The starting design is a 73-residue minibinder that lays its second helix against the helices of a PA2169 family four-helix-bundle protein from a Flavobacteriales bacterium.

Target: MMNREQQIEQLQVLLDRSYDSYQGYSKAAENVEEKALKLFLFNVSLERKDNSMALSQIITDLGGTPDDSGTLKGAAHRTWFDLKSMMMTNTEEVIIEECLRGEEKLVEDYMSVLKEADFPKNIENMLARQLGTVQSRVKKLETLAELETA

Starting binder: SEAARRRMRQLMARADGLQRQIDDAKRQLAASPGGRRGDELRARIRSLQAQMADTLYQMLVVRLSDERAQRAQ

Here is the predicted structure of the unmutated complex.
Amino acid sequence: MMNREQQIEQLQVLLDRSYDSYQGYSKAAENVEEKALKLFLFNVSLERKDNSMALSQIITDLGGTPDDSGTLKGAAHRTWFDLKSMMMTNTEEVIIEECLRGEEKLVEDYMSVLKEADFPKNIENMLARQLGTVQSRVKKLETLAELETA
Amino acid sequence: SEAARRRMRQLMARADGLQRQIDDAKRQLAASPGGRRGDELRARIRSLQAQMADTLYQMLVVRLSDERAQRAQ
Repeated sequence: MMNREQQIEQLQVLLDRSYDSYQGYSKAAENVEEKALKLFLFNVSLERKDNSMALSQIITDLGGTPDDSGTLKGAAHRTWFDLKSMMMTNTEEVIIEECLRGEEKLVEDYMSVLKEADFPKNIENMLARQLGTVQSRVKKLETLAELETA
Repeated sequence: SEAARRRMRQLMARADGLQRQIDDAKRQLAASPGGRRGDELRARIRSLQAQMADTLYQMLVVRLSDERAQRAQ
């Protein structure tokens, strides 16, 4: 059984991870020259930004104060230094695989929060919808990664 | 890989159409940003952007599949 403050804490973890994912995809898109991949990554970044905004609103609705500065968590998945290293030496294959690694971790975070938390049904449904969008992109990134491997 | 070029042209035409719809919906939203109409336009833009992402994904699959087939020679 999880109290209101524990619910807010779990939502803040997802907010931090979603916001970091947004920044990571946005940066990856800047460093890809091929138009279709660049715009695909940018569109994924927009989805993650939308997810983070919805999480921030839910935290506010629960009486919390969301921290969406990106300074507390999220560095473990994808950081500026990881993306900078990718930019200097990396192929589309490496960029796609790094994005896939980050997304797989994000799926784990959503599943853990949904498994452990006792949210109102409307919040649970929203988190499940967000998880569905992340899982859909993981499957697409997996396909792209396989096609890059000769 | 004439089939790949034909499929790519089809996907590019779809992306062009989606972009025009997104641009039009954004213009309408700028003219009516609030209320139920604004909410409907934002939802439409999100839906069109999701369709664009799927189209771009299909373009990537076509390109990468064709490149992979050439490497297998």

Binder L56, Y57, L60, V61 and L64 cover a largely hydrophobic patch that includes target A36, L37, L39, F40, L144 and L147. Around it, binder D54 forms a salt bridge with target K140, binder R63 pairs with target E34 and E92, and binder R71 hydrogen-bonds to the backbone of target L147.

All structures and binding outcomes here are computed, not measured in the lab. Each trial changes the incumbent, the best binder so far.

Trial 1 is Q49R/D54E. Q49 grazes target N43 and L46, and D54 pairs with target K140. For predicted binding, is this variant an upgrade or a downgrade?

Result: A large upgrade, and it becomes the incumbent. R49 rests against target L46, and E54 keeps the salt bridge. The longer side chains may reach their partners more easily, though neither change can be credited alone.

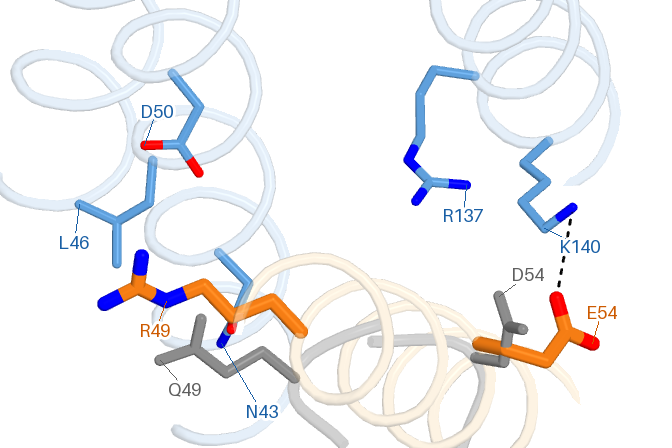
Q49R/D54E near target N43, L46, D50, R137 and K140, with old side chains gray, new ones orange and target residues blue. Each close-up shows one of several predicted models, with close polar atoms joined by dashes; some don't hold up in repeat predictions, and the text doesn't count them.

Trial 2 is L60D. L60 nestles among target A36, L37, F40 and L144. Is the variant predicted to outperform the incumbent at binding?

Result: No, it underperforms by a wide margin, and no reliable pose emerges. Burying a carboxylate among nonpolar side chains probably strips away its water with little in return.

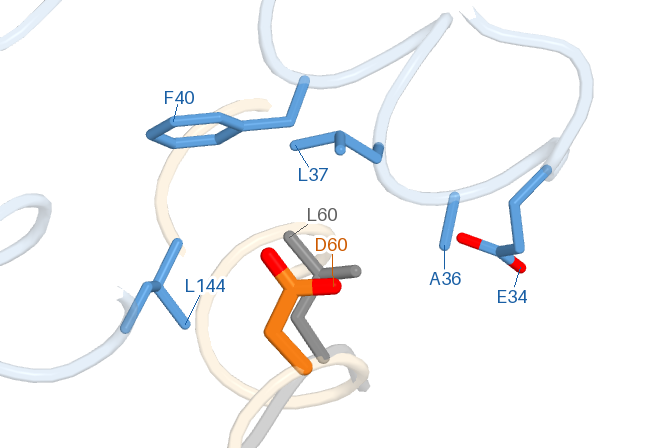
L60D laid onto the incumbent's pose, near target A36, L37, F40 and L144.

Trial 3, L60E, puts a longer acid into the same hydrophobic site. True or false: relative to the incumbent, L60E is expected to favor binding.

Result: False; it is expected to disfavor binding strongly. Again the binder cannot be placed with confidence. An extra methylene apparently does not relieve the cost of a charge here.

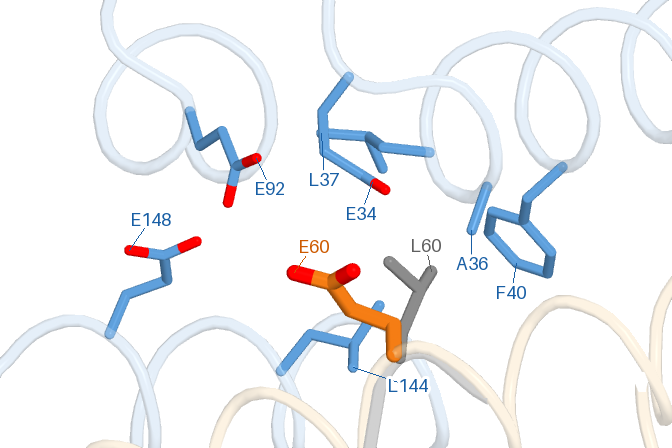
L60E laid onto the incumbent's pose, near target E34, L37, F40, E92 and L144.

Trial 4 is M8R/S47A. Neither M8, on the binder's first helix, nor S47, on its second, touches the target consistently. Would this pair be predicted to mature affinity?

Result: Yes, predicted affinity improves, and both changes are kept. The new residues also lack steady contacts, but binder M12 now meets target K35, and binder R49 gains contact with target E47 and a backbone hydrogen bond to target N43. Binder Y57 leaves target F40. The benefit seems indirect, perhaps through helix stability or altered charge.

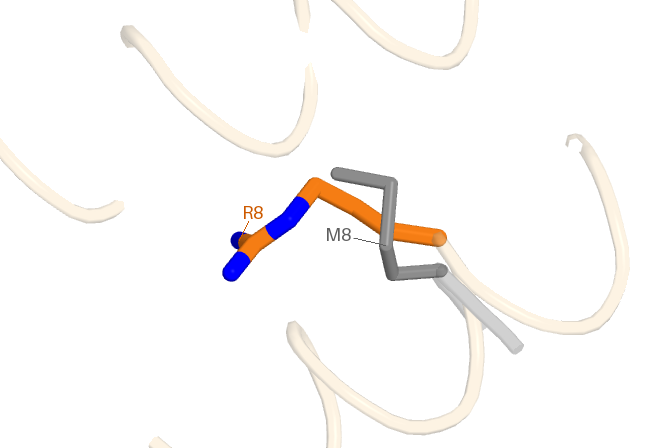
M8R, with no target residue close enough to be drawn.

Trial 5 is M12Y. M12 leans on target K35. Is M12Y a predicted upgrade over the incumbent for binding?

Result: No, it is a sideways move, and the incumbent stays. Y12 still meets target K35, while binder M59 loses target A36. Either side chain can probably lie along the lysine's hydrocarbon stem.

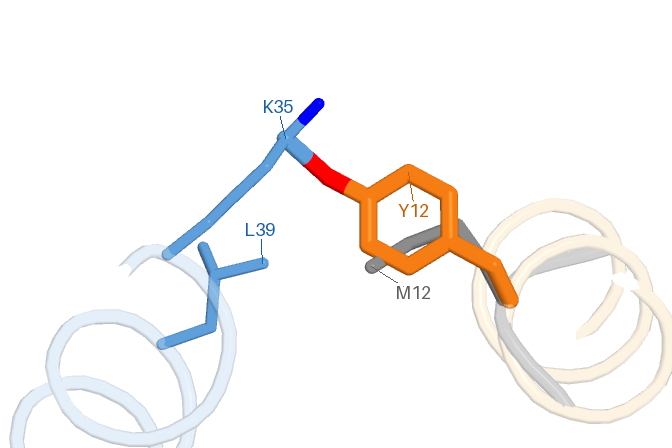
M12Y beside target K35 and L39.

Trial 6 is Y57S/L60H. Y57 contacts target K140, T143 and L144, and L60 contacts target A36, L37, F40 and L144. Does the pair disrupt the modelled association?

Result: Yes, severely, leaving no trustworthy pose. Serine removes a broad ring and histidine brings polarity into a nonpolar site. Either could undermine the interface, and this trial does not separate them.

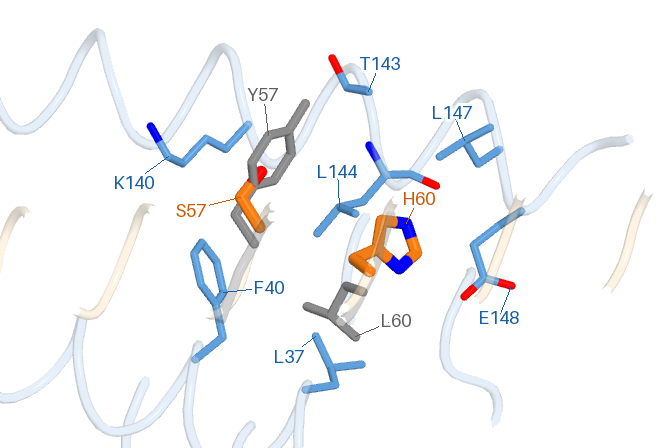
Y57S/L60H laid onto the incumbent's pose, near target L37, F40, K140, T143 and L144.

Trial 7 is A50T. A50 only brushes target E47 and R137. For predicted binding, is the variant an upgrade or a downgrade?

Result: A downgrade. T50 has no steady partner, binder R49 loses target N43 and E47, and binder A53 loses its packing against target R137. New contacts from binder Y57 to target F40 and from binder R71 to the backbone of target A150 do not compensate. Threonine's branched side chain suits helices less well than alanine and may shift this stretch.

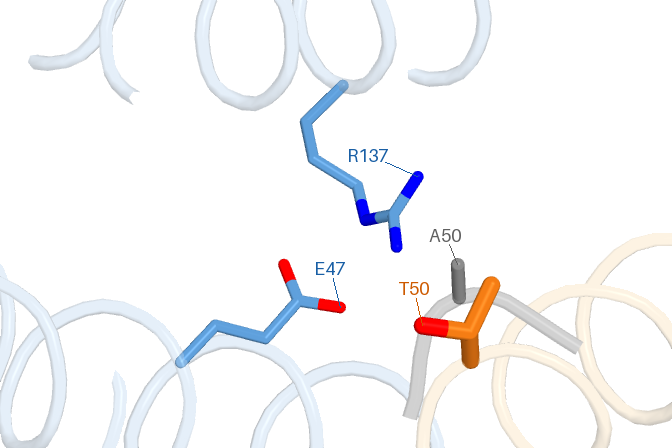
A50T near target E47 and R137.

Trial 8 is L56F/L60F. L56 lies on target L39 and F40, beside the site that holds L60. Does this variant outperform the incumbent in computed binding?

Result: No, it underperforms. F56 keeps the same partners, but F60 trades target A36 and F40 for E34 and E92, retaining L37 and L144. Binder M12 and R49 also lose contacts. The two rings together may be too bulky for the helix to seat well.

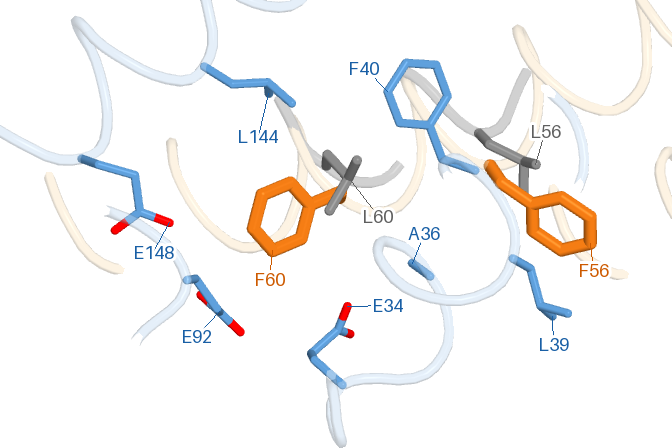
L56F/L60F near target E34, A36, L39, F40, E92 and L144.

Trial 9 is L56A, which shortens the side chain lying on target L39 and F40. True or false: relative to the incumbent, L56A is predicted to favor binding.

Result: True, and L56A is carried forward. A56 still touches both residues. Binder R46, M52 and Y57 gain contacts with target D50, L39 and F40, respectively, while binder R49 gives up its links to target N43, E47 and D50. A small side chain here probably lets its neighbors settle against the target.

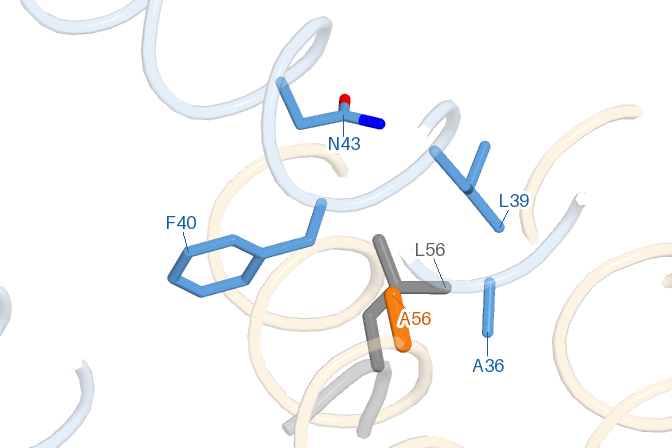
L56A near target A36, L39, F40 and N43.

Trial 10 is L60N, which puts a neutral amide of roughly leucine's size among target A36, L37, F40 and L144. Would it count as affinity-maturing in the prediction?

Result: No, predicted affinity erodes sharply, and the pose becomes uncertain. Taken with the two acids, this suggests that the site rejects polarity even without a charge.

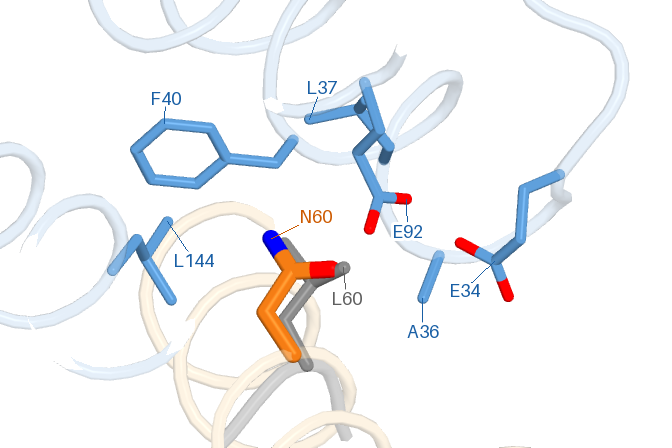
L60N laid onto the incumbent's pose, near target A36, L37, F40 and L144.

Trial 11 is R63L/R71E. R63 forms salt bridges with target E34 and E92, and R71 bonds to the backbone of target L147. Is the pair an upgrade for expected binding?

Result: No, it is a large downgrade. L63 touches target E34 but cannot form salt bridges, E71 finds no lasting partner, and binder M12 loses target K35. Removing positive charge near an acidic part of the target is a likely cause.

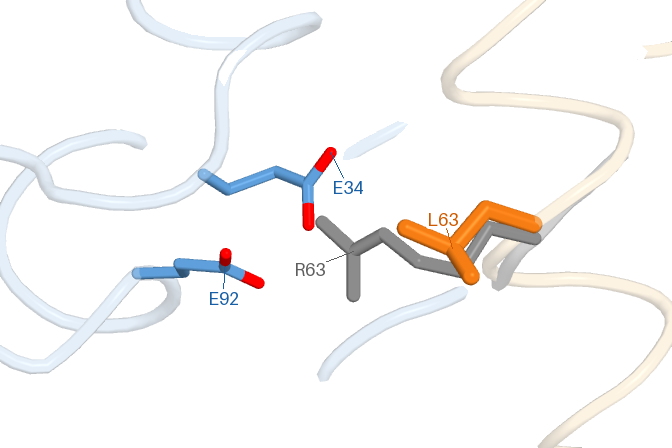
R63L beside target E34 and E92.

Trial 12 is R63N/R71M, which places neutral residues where the same arginines engage target E34, E92 and L147. Is it predicted to disrupt association?

Result: Yes, greatly. N63 only skims target E34 and A36, M71 makes no steady contact, and binder M12 again leaves target K35. No acid is added this time, so losing the arginines' interactions seems enough, although their separate shares remain unknown.

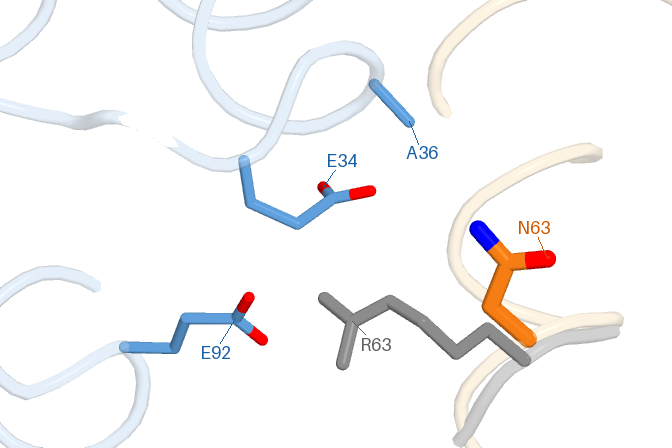
R63N near target E34, A36 and E92.

Trial 13 is M59Y/R68K. M59 rests on target A36, and R68 lightly touches target E146, L147 and A150. For modelled binding, is this an upgrade or a downgrade?

Result: Neither; it is a sideways move and is not kept. Y59 retains target A36, and K68 remains peripheral. Binder M12 gains target A36 and binder D16 pairs with target K35, but binder R71 loses its hydrogen bond. These shifts may cancel out.

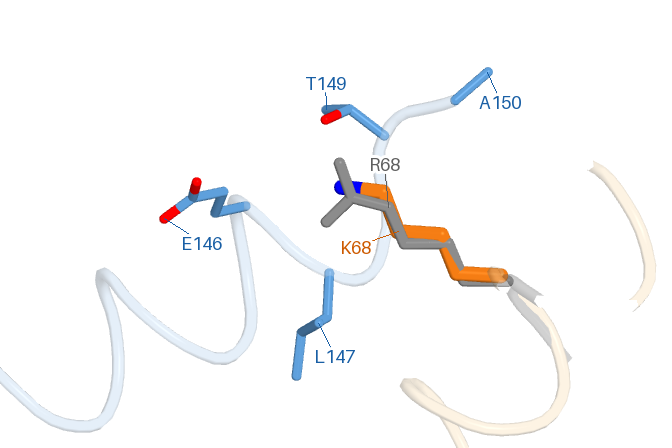
R68K near target E146, L147, T149 and A150.

Trial 14 is Y57L. In the incumbent, Y57 spans target F40, K140 and L144. Is the variant expected to outperform it at binding?

Result: No, it underperforms. L57 keeps target F40 and K140 but misses L144. Binder E54 adds packing against target K140, while binder L60 loses target F40 and binder R71 loses its hydrogen bond. Leucine seems too short to cover what the ring does.

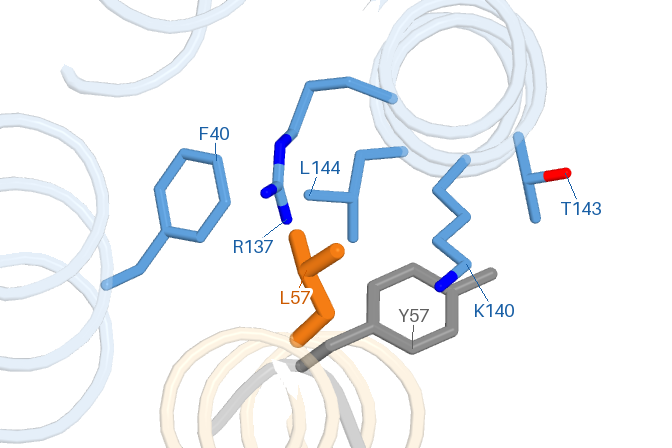
Y57L near target F40, K140, T143 and L144.

Trial 15 is A53S. A53 is just within reach of target F40, N43 and R137. True or false: A53S would favor predicted binding.

Result: False; it would disfavor it. S53 contacts target N43 and hydrogen-bonds to target R137, but binder R46 loses target D50, and binder E67 comes near the like-charged target E92. The new bond may not repay the cost of desolvating a hydroxyl and weakening the helix.

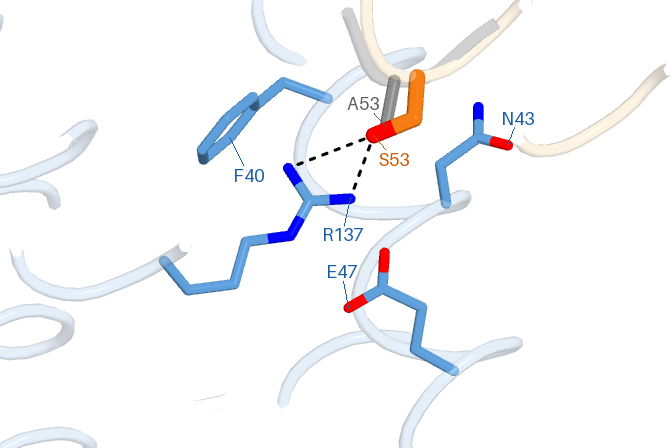
A53S near target F40, N43, E47 and R137.

Trial 16 is A53S/R68Y, which combines that serine with a change to the arginine skirting target E146, L147 and A150. Is the pair expected to mature affinity?

Result: No, predicted affinity erodes heavily. S53 touches target N43 without bonding to R137, binder R46 again loses target D50, and Y68 makes only glancing contacts. The drop exceeds that of A53S alone, which implicates R68Y in this combination, possibly through lost positive charge near target E146.

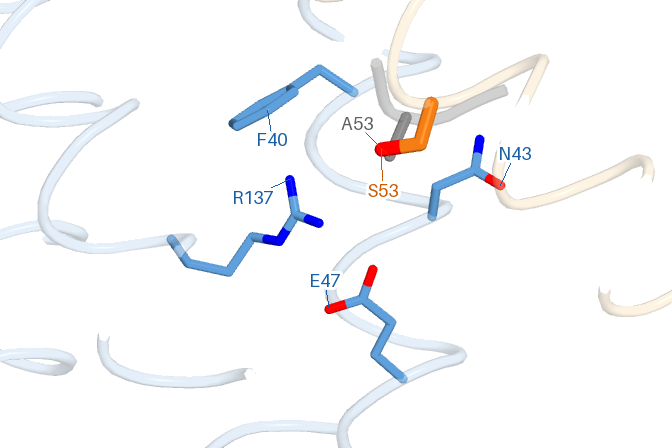
A53S in the A53S/R68Y variant, near target F40, N43, E47 and R137.

Trial 17 is M59V/V61W. M59 touches target A36, and V61 touches target L147. Is this a predicted upgrade over the incumbent for binding?

Result: No, it is a sideways move, so the incumbent stands. Both new residues keep the old partners. These positions probably flank the interface, where side chains of different sizes have room.

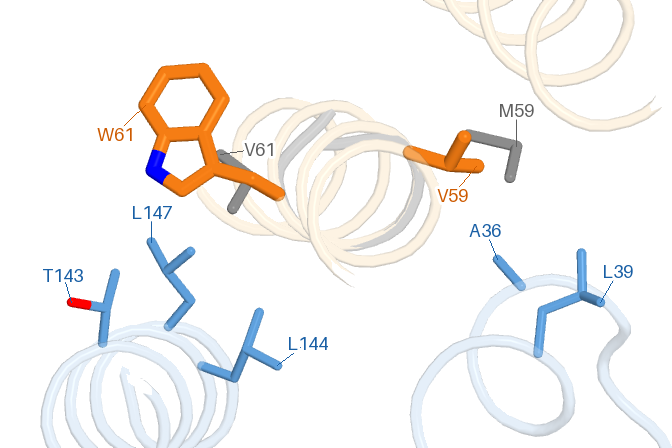
M59V/V61W near target A36, L39, T143, L144 and L147.

Trial 18 is M52Q/A53E. M52 lies against target L39 and N43, and A53 grazes target F40, N43 and R137. Does the pair disrupt the computed association?

Result: No, association is essentially unaffected, and the pair is not adopted. Q52 keeps target L39 and hydrogen-bonds to N43. E53 contacts target F40 and N43 and forms salt bridges with R137 and K140, while binder R46 loses target D50. The new polar bonds may only just offset the cost of shedding water.

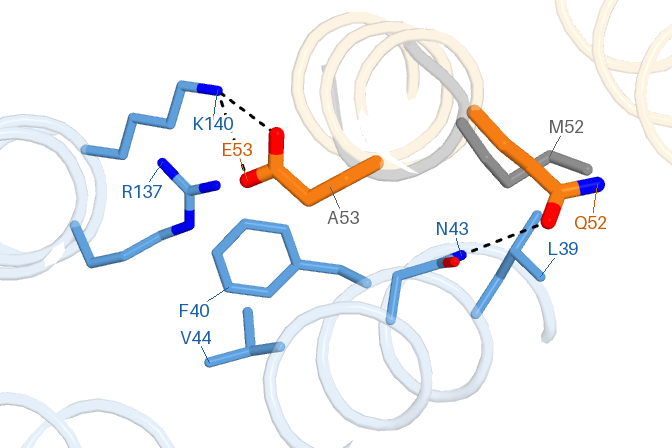
M52Q/A53E near target L39, F40, N43, R137 and K140.

Trial 19 is R46H/M52Y. R46 contacts target D50, and M52 contacts target L39 and N43. For predicted binding, is the variant an upgrade or a downgrade?

Result: A large downgrade. H46 scarcely reaches target D50, and Y52 keeps target L39 but loses N43. The cause could be the loss of a long cation beside an acid, the rigid ring replacing flexible methionine, or both.

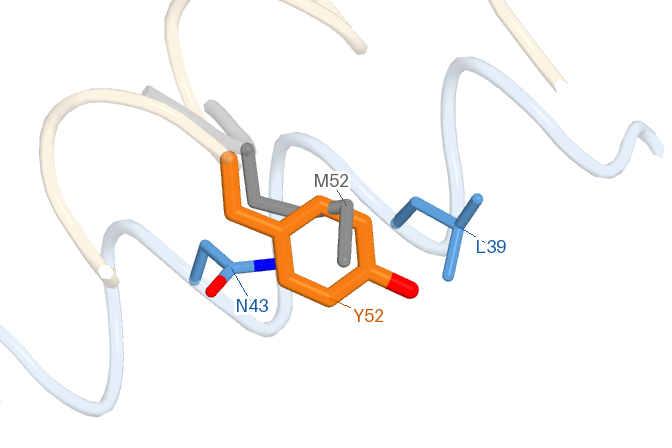
M52Y beside target L39 and N43.

The best design overall is the incumbent from trial 9. It carries M8R/S47A/Q49R/D54E/L56A, has a confidently modelled interface, and is predicted to bind far better than the start.

Final binder: SEAARRRRRQLMARADGLQRQIDDAKRQLAASPGGRRGDELRARIRALRAQMAETAYQMLVVRLSDERAQRAQ

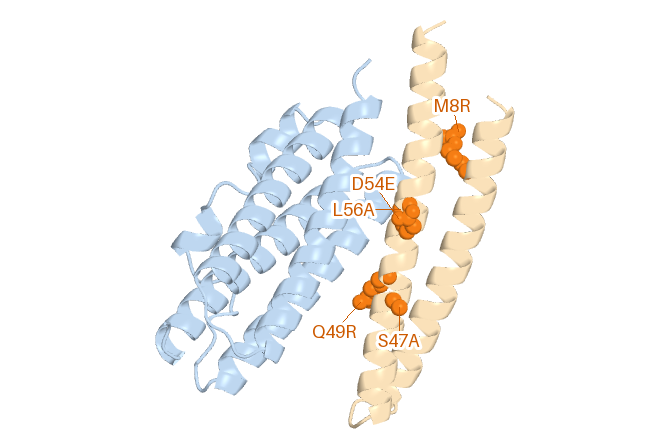
The final complex, with the target pale blue, the binder pale orange and side chains that differ from the start as orange spheres.

For this target, the predictions favor a helix with a closely fitted hydrophobic center. That means leucine at binder position 60 against target A36, L37, F40 and L144, tyrosine at 57 across target F40, K140 and L144, and a small alanine at 56 over target L39 and F40. Binder M52, V61 and L64 extend this surface, while positions 12, 59 and 61 tolerate the alternatives tried without benefit.

Around the center, the predictions favor long, charged side chains: binder E54 facing target K140, R63 between target E34 and E92, R46 by target D50, R49 on target L46, and R71 at the backbone of target L147. The evidence for each of these comes from paired changes. The predictions disfavor polar or acidic residues at binder position 60, phenylalanines at both 56 and 60, a shorter side chain at 57, threonine at 50, serine at 53, and removal of the R63 and R71 pair. Extra hydrogen bonds or salt bridges do not by themselves ensure better predicted binding.